A 79-residue minibinder against a YdhG-like domain-containing protein: residue-by-residue notes

The target is a YdhG-like domain-containing protein from Alphaproteobacteria, possibly one domain of it: MSEPKTKPTDASVEDFLASVEPARRREEARTVCALMQAVTGDAPVMWGPSIVGFGRYTYVNGTNKPADWPRIGFSPRKAALTLYIMPGFQTQAALLDRLGPHTTSVSCLYIKRLDQVDMEALRALCEWSFEEMKRRYP
The starting binder: SDRFFEEAEDFLQFMLEEIEDEDDEDAKEFKEFAEKFMALLETKSEEAFEAIKNYLAQHDNEYFDWARDFFRLAEIQEQ

Here is the predicted structure of the unmutated complex.
């Protein structure tokens, strides 16, 4: 069985952010990175090739073995800036209604243009998400 | 569960709609995967899920990385 690619690495987050294209997505990635670092107080860590994660928790996977995931994180994918809001969105309709253009699936928040998003709503969502994950996984 | 397969279909449909593939061979490769496996997901079988996971493990571009992370998230949320 191959090990998952998405695990913490020693790769440079700054080198990764500098490599993001186009320039608009790169600036969006830097903005979200700074926001999540401010919200969490954690240093960013590369998880696999393209996820920037903050914090860590352990869950039991489908083969009944421990595995790790970041408490919150993002990936500046070409098609969409992807944010990982691990508690999901069921209780956060009010923040999502204020947020501006977005799409959600499972625990993913997809944003095409960050300059169209209410950054105070986004910050509040990230703060809630991080604190909720700390409550679920101390 | 049936919710998991519905979420996977929705994710693949989202990617098919959002990925631009005009000059991107990796995107074209991923779109062929997505189209082939949409029908397989409709069977809602564990065999379909395992076939998808095996295929994802054998491919290494940004779109397959995105899909692998999505399916890992879906497994996490099944707990």

All structures and binding effects below come from computer prediction; nothing was measured in a lab.

The target site is mostly strands and loops. It offers a greasy, aromatic area (Y59, W69, Y84, M86, V106, Y110), positive charges (K5, R77, K78, K112) and a polar stretch from T103 to S107. The binder faces it mainly with helix 1 and helix 4. At the start, W66, L73 and I76 on helix 4 supplied much of the packing, and acids such as E18 and D69 paired with the positive charges. Each design below was compared with the baseline, meaning the best design so far.

The first design was Y63→R, on helix 4. Swapped into the baseline, it was predicted to impair binding to the target badly, so the baseline stayed. Y63 had only brushed the target's K78, and with R63 the model could not settle on a placement. Putting a positive side chain near a lysine probably invites repulsion.

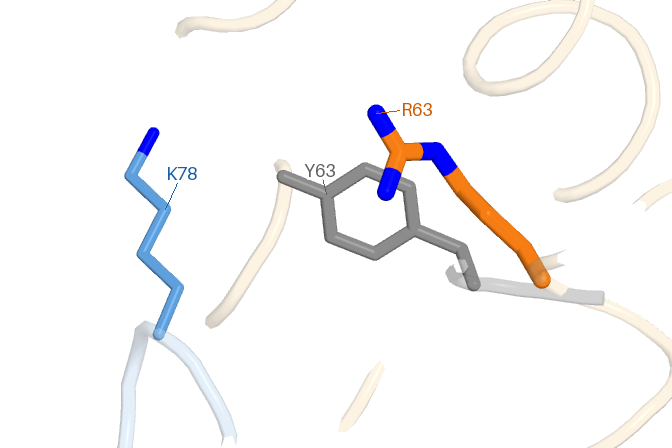
Y63→R near the target's K78, with the old side chain in gray, the new one in orange and the target in blue. Throughout, dashed lines are the polar contacts of just the one model drawn; the discussion ignores those that don't recur across predictions.

Next, L73→I, in the middle of the helix 4 contact surface. Note re L73→I: it improved predicted affinity for the target, and became part of the baseline. Both side chains packed against the target's W69, Y84 and M86, and the binder's W66 also picked up A80. Leucine and isoleucine are similar in size and greasiness, so the contacts don't really explain the gain.

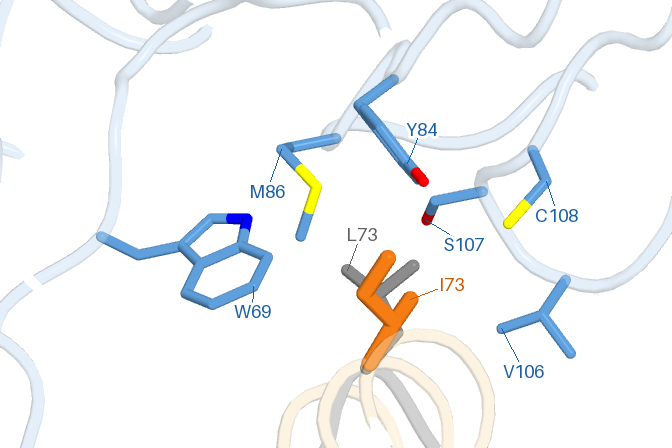
L73→I with the target's W69, Y84, M86, V106, S107 and C108.

The third design was W66→L, also on helix 4. Note: this replacement was expected to weaken the complex with the target severely, and it was dropped. W66 had packed on the target's R77, A79, A80 and Y110, while L66 kept only Y110. D69 gained contacts with Y84 but lost its hydrogen bond to T6. Leucine is much smaller than tryptophan, which likely left part of this surface uncovered.

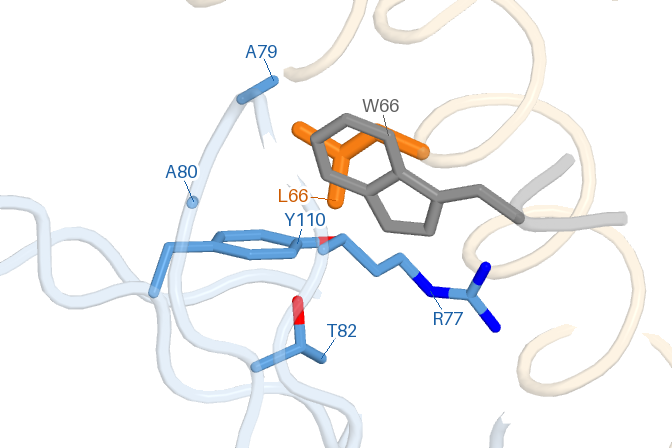
W66→L with the target's R77, A79, A80, T82 and Y110.

Then came three replacements together: H59→D in a loop, plus R72→Y and Q77→Y on helix 4. The consequences reported for the trio were large and bad: predicted binding worsened, and the baseline held. Y72 lost R72's hydrogen bonds to Y59 and to the backbone of T6 and D68, along with its packing on W69. Y77 lost hydrogen bonds to S107 and the M86 backbone, keeping only V106. D59 merely grazed K5. Lost polar contacts probably contributed, but the trio can't be separated.

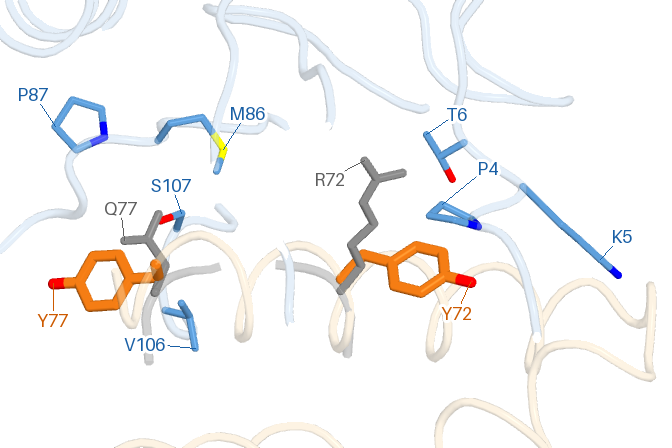
R72→Y and Q77→Y with the target's P4, K5, T6, M86, P87, V106 and S107.

The next design combined F11→M and I19→L on helix 1 with R72→P on helix 4. Swapped into the baseline, the trio was predicted to impair binding heavily, and was not kept. M11 had only a light touch on Y110, where F11 had packed. I19 had no steady contact before or after. P72 still packed on W69 but lost R72's hydrogen bonds. Proline fits poorly inside a helix, which may be part of the trouble.

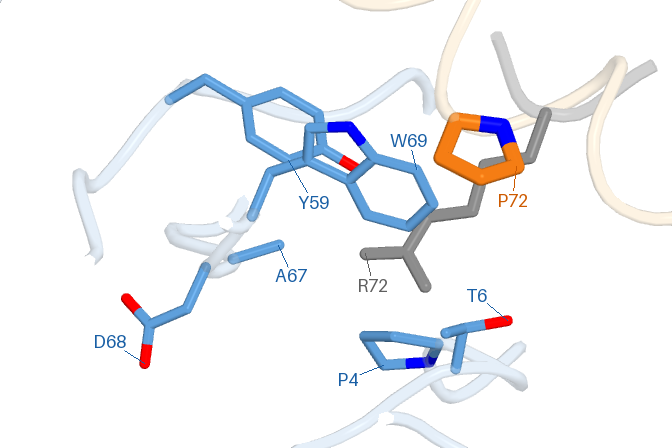
R72→P with the target's P4, T6, Y59, A67, D68 and W69.

E7→H, on helix 1, was tried alone. Note re E7→H: predicted affinity for the target weakened, though not drastically, and E7 stayed. Both side chains packed on the target's V106, and I73 even gained S107. The contacts don't explain the loss.

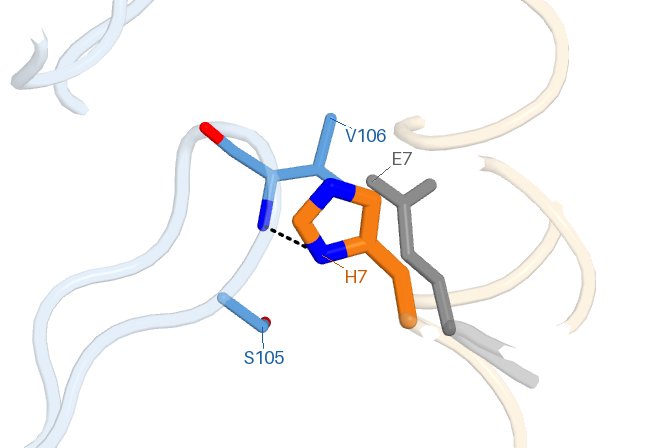
E7→H with the target's S105 and V106.

Another trio followed: E18→A on helix 1, W66→M on helix 4, and Q79→N at the tail end. Note: together they were expected to strengthen the complex with the target, and all three joined the baseline. A18 gave up a salt bridge with K112. M66 kept R77, A79 and Y110 but not A80, which F14 now covered. E7 gained hydrogen bonds to S105 and the V106 backbone, while D60 lost its salt bridge with K5. N79 did little more than graze V60. Methionine is still a long, greasy side chain, which may be why M66 held most of the packing. No single replacement can take the credit.

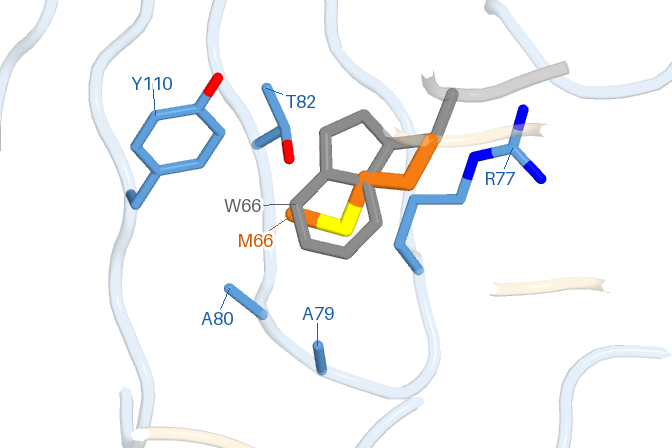
W66→M with the target's R77, A79, A80, T82 and Y110.

A18→L and I76→Y came next, on helices 1 and 4. It is a pair whose predicted consequences were severe: binding worsened, and the baseline was unchanged. L18 packed on A79 and K112, more than A18 had managed. Y76 kept Y59 and gained M86 but lost W69. Elsewhere, E7's hydrogen bonds and F14's packing on A80 disappeared. The bulkier tyrosine may not fit against W69 as isoleucine did, though either replacement could be to blame.

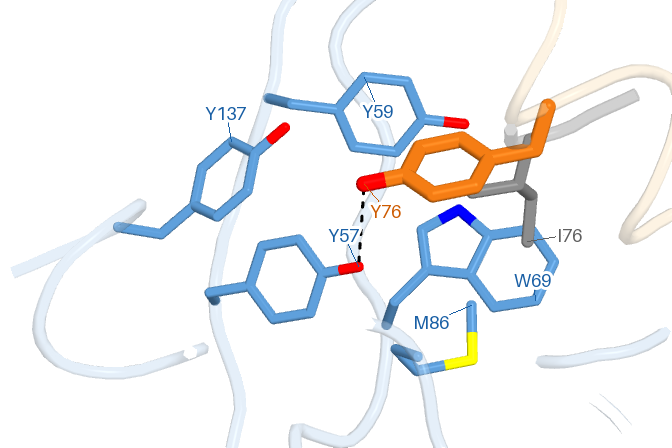
I76→Y with the target's Y57, Y59, W69, M86 and Y137.

Q77→Y was then tested by itself near the end of helix 4. Swapped into the baseline, it was predicted to impair binding to the target, by a moderate amount, and Q77 stayed. Y77 packed on V106 and S107, but Q77's hydrogen bonds to S107 and the M86 backbone were gone. Added packing from A74 and I76 didn't compensate. The likely reason is that an aromatic ring replaced a polar side chain that had been well satisfied.

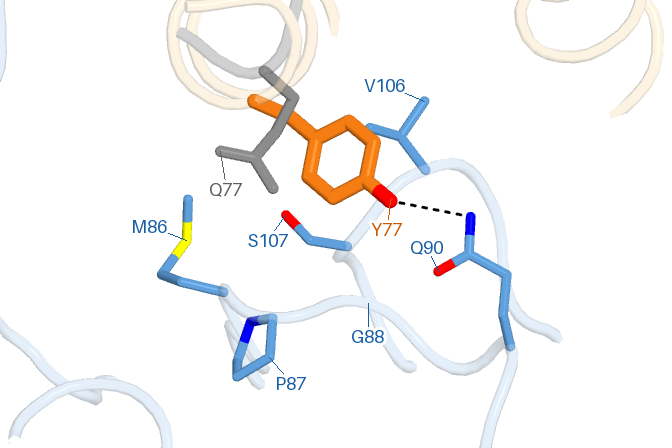
Q77→Y with the target's M86, P87, G88, Q90, V106 and S107.

The next pair was D65→N and F70→P, both on helix 4. Note re this pair: predicted affinity for the target weakened greatly, so neither was carried forward. N65 grazed R77 just as D65 had, and P70 still packed on S105 and V106. The losses lay elsewhere: E7 left V106, while E62 and Y63 let go of K78. Proline may have disturbed the helix that positions those residues.

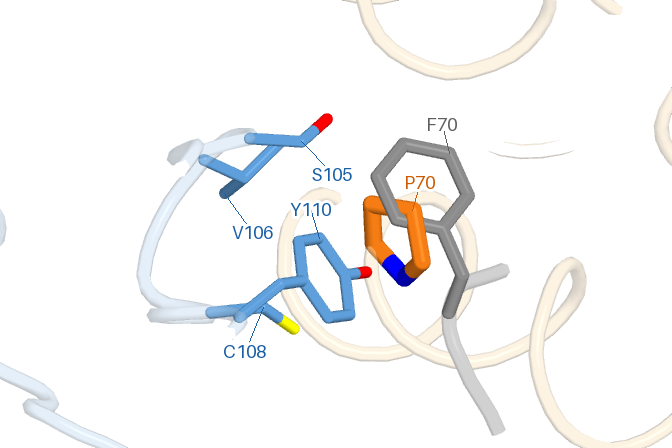
F70→P with the target's S105, V106, C108 and Y110.

Then A18→Q on helix 1, with D69→H and I76→A on helix 4. Note: the trio was expected to weaken the complex with the target dramatically, and the baseline stood. The model found no dependable placement, so there are no new contacts to read. Before the change, D69 had a salt bridge with R77 and I76 packed on Y59 and W69. Histidine can't supply aspartate's negative charge and alanine is much smaller than isoleucine, so both contacts were probably undercut.

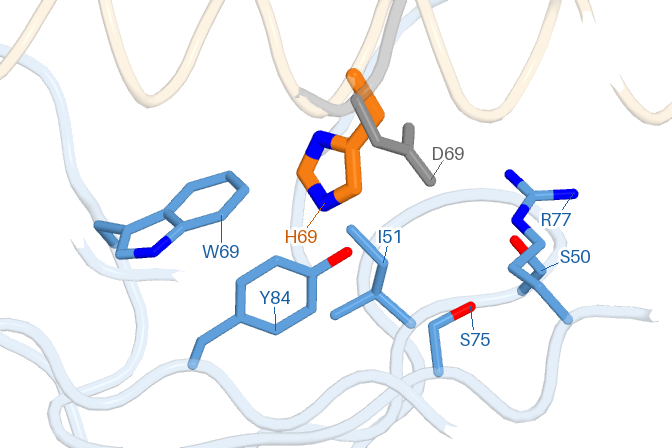
D69→H laid onto the earlier design's pose, with the target's S50, I51, W69, S75, R77 and Y84.

Three more were combined: D24→L in a loop, and Y63→R and M66→F on helix 4. The predicted consequences for binding were again large: it worsened, and nothing was kept. No trustworthy placement emerged here either. In the baseline, D24 sat lightly by K78, Y63 hydrogen-bonded to it and packed on it, and M66 covered R77, A79 and Y110. Removing a negative charge and adding a positive one near K78 probably hurt, but M66→F can't be judged separately.

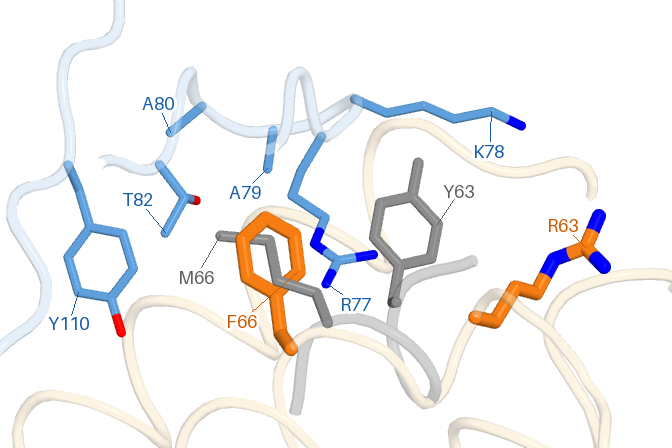
M66→F and Y63→R with the target's R77, K78, A79, A80, T82 and Y110.

D10→K on helix 1 and R72→H on helix 4 were tried as a pair. Swapped into the baseline, they were predicted to boost binding to the target by a wide margin, and both were carried forward. D10 had no steady contact, whereas K10 packed on T104 and hydrogen-bonded to its backbone. H72 lost R72's hydrogen bond to T6 but still packed on W69. Lysine's longer side chain probably helped it reach T104, though the pair was never split.

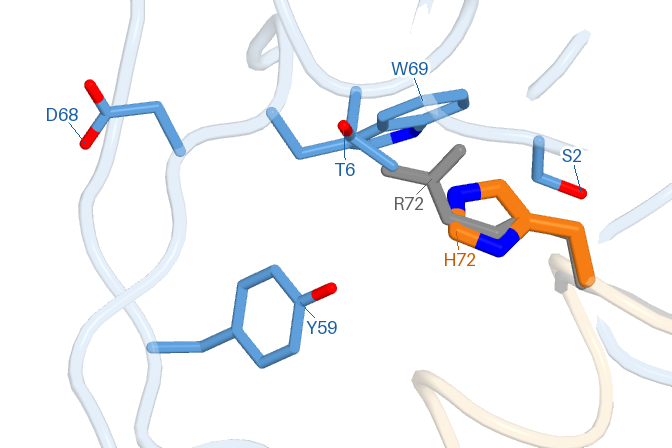
R72→H with the target's S2, T6, Y59, D68 and W69.

Helix 1 then took three replacements: E7→N, M15→L and A18→W. Note re the trio: predicted affinity for the target weakened severely, and the baseline stayed. W18 made plenty of contact, with A79, A80, Y110 and K112. Against that, N7 lost the backbone hydrogen bond to S105, L15 loosened on A79, K10 lost its hydrogen bond to T104, and F14 came off A80 and K112. A side chain as bulky as tryptophan may have crowded F14 out.

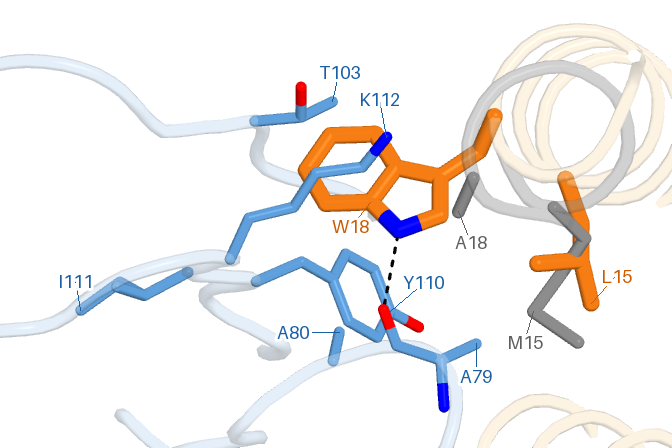
A18→W and M15→L with the target's A79, A80, T103, Y110, I111 and K112.

D69→N and Q77→R followed on helix 4. Note: the pair was expected to weaken the complex with the target by a large amount, and was rejected. R77 of the binder kept Q77's hydrogen bonds and added packing on S107. N69, however, lost D69's salt bridges with the target's K5 and R77, and E62 and Y63 lost contacts too. Asparagine carries no charge, so the lost pairing is a plausible cause.

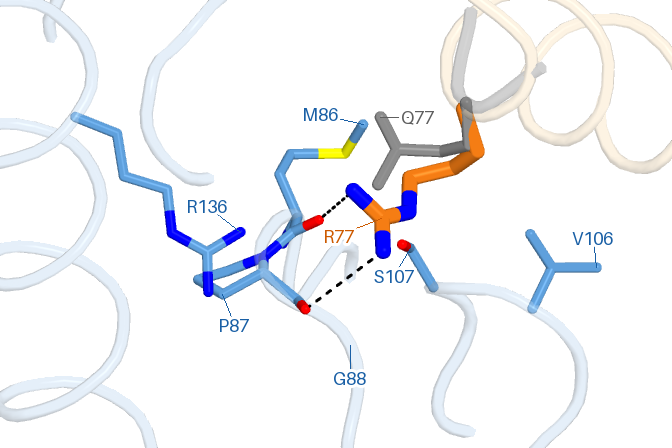
Q77→R with the target's M86, P87, G88, V106, S107 and R136.

The next design joined E7→S on helix 1 with M66→L and I76→R on helix 4. Its predicted consequences were heavy: binding worsened, and the baseline remained. R76 kept Y59 and W69 and added hydrogen bonds to Y57 and Y59. But S7 only skimmed S105 and V106, L66 held R77 alone, and E62 lost its contacts with R77 and the K78 backbone. Leucine's shorter reach may again have left A79 and Y110 exposed, although the three can't be untangled.

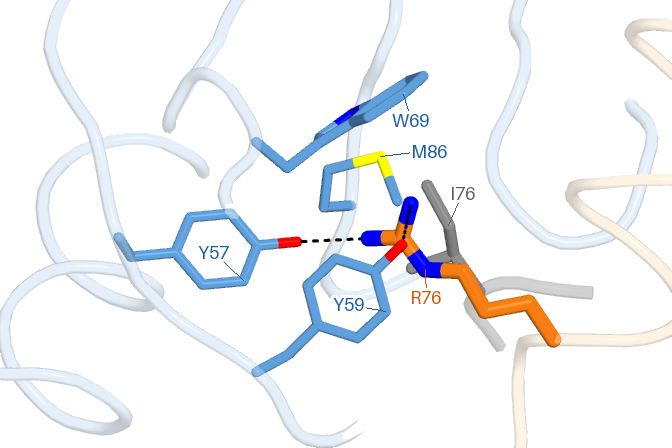
I76→R with the target's Y57, Y59, W69 and M86.

Last came E62→D and E75→D, both on helix 4. Swapped into the baseline, the pair was predicted to leave binding to the target about the same, so the baseline was kept. D62 preserved the salt bridge with R77 and the contacts with K78, and position 75 touched nothing steadily in either form. E22 and Y63 lost polar contacts with K78, while Y63 gained A79. Keeping the negative charge at 62 probably explains much of the stability.

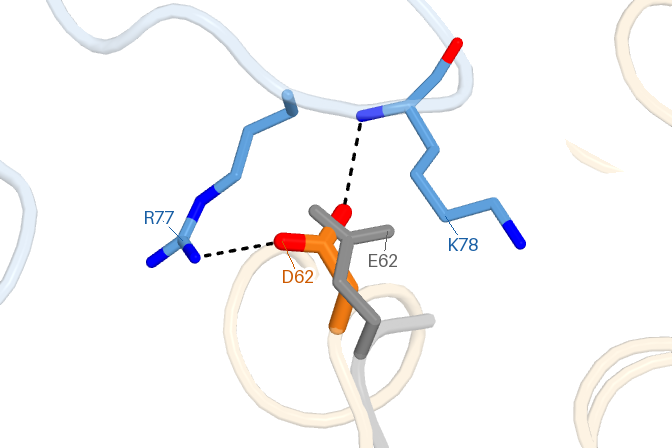
E62→D with the target's R77 and K78.

The best design overall is therefore the one that added D10→K and R72→H to L73→I, E18→A, W66→M and Q79→N. It is predicted to bind far better than the start: SDRFFEEAEKFLQFMLEAIEDEDDEDAKEFKEFAEKFMALLETKSEEAFEAIKNYLAQHDNEYFDMARDFFHIAEIQEN

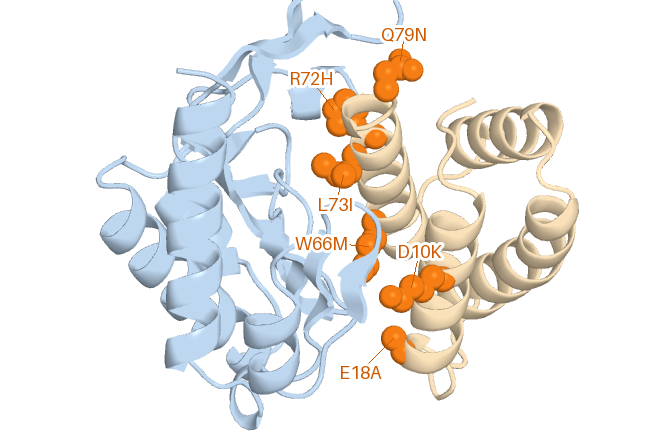
The whole final complex, with the target in pale blue, the binder in pale orange and the side chains that differ from the start as orange spheres.

As for what this target wants, the predictions favor a greasy core on helix 4. Isoleucine suits 73, and it was never bettered at 76, where Y, A and R appeared only in losing combinations. Position 66 needs a large side chain that covers R77, A79 and Y110: methionine sits in the best design, and leucine did badly alone and in company. Around that core, the predictions favor acids facing the positive charges, with D69 near K5 and R77, and E or D at 62. They also favor Y63 beside K78, Q77 for its hydrogen bonds to S107 and M86, and E7 near S105 and V106. K10 reaching T104 looks promising, as does H72 on W69, but those two were only tested together. A small residue at 18 looks safe, since every larger one tried there came in a losing group. Things to avoid are arginine at 63, tyrosine at 77 and, more tentatively, proline within helix 4 or the loss of D69's charge.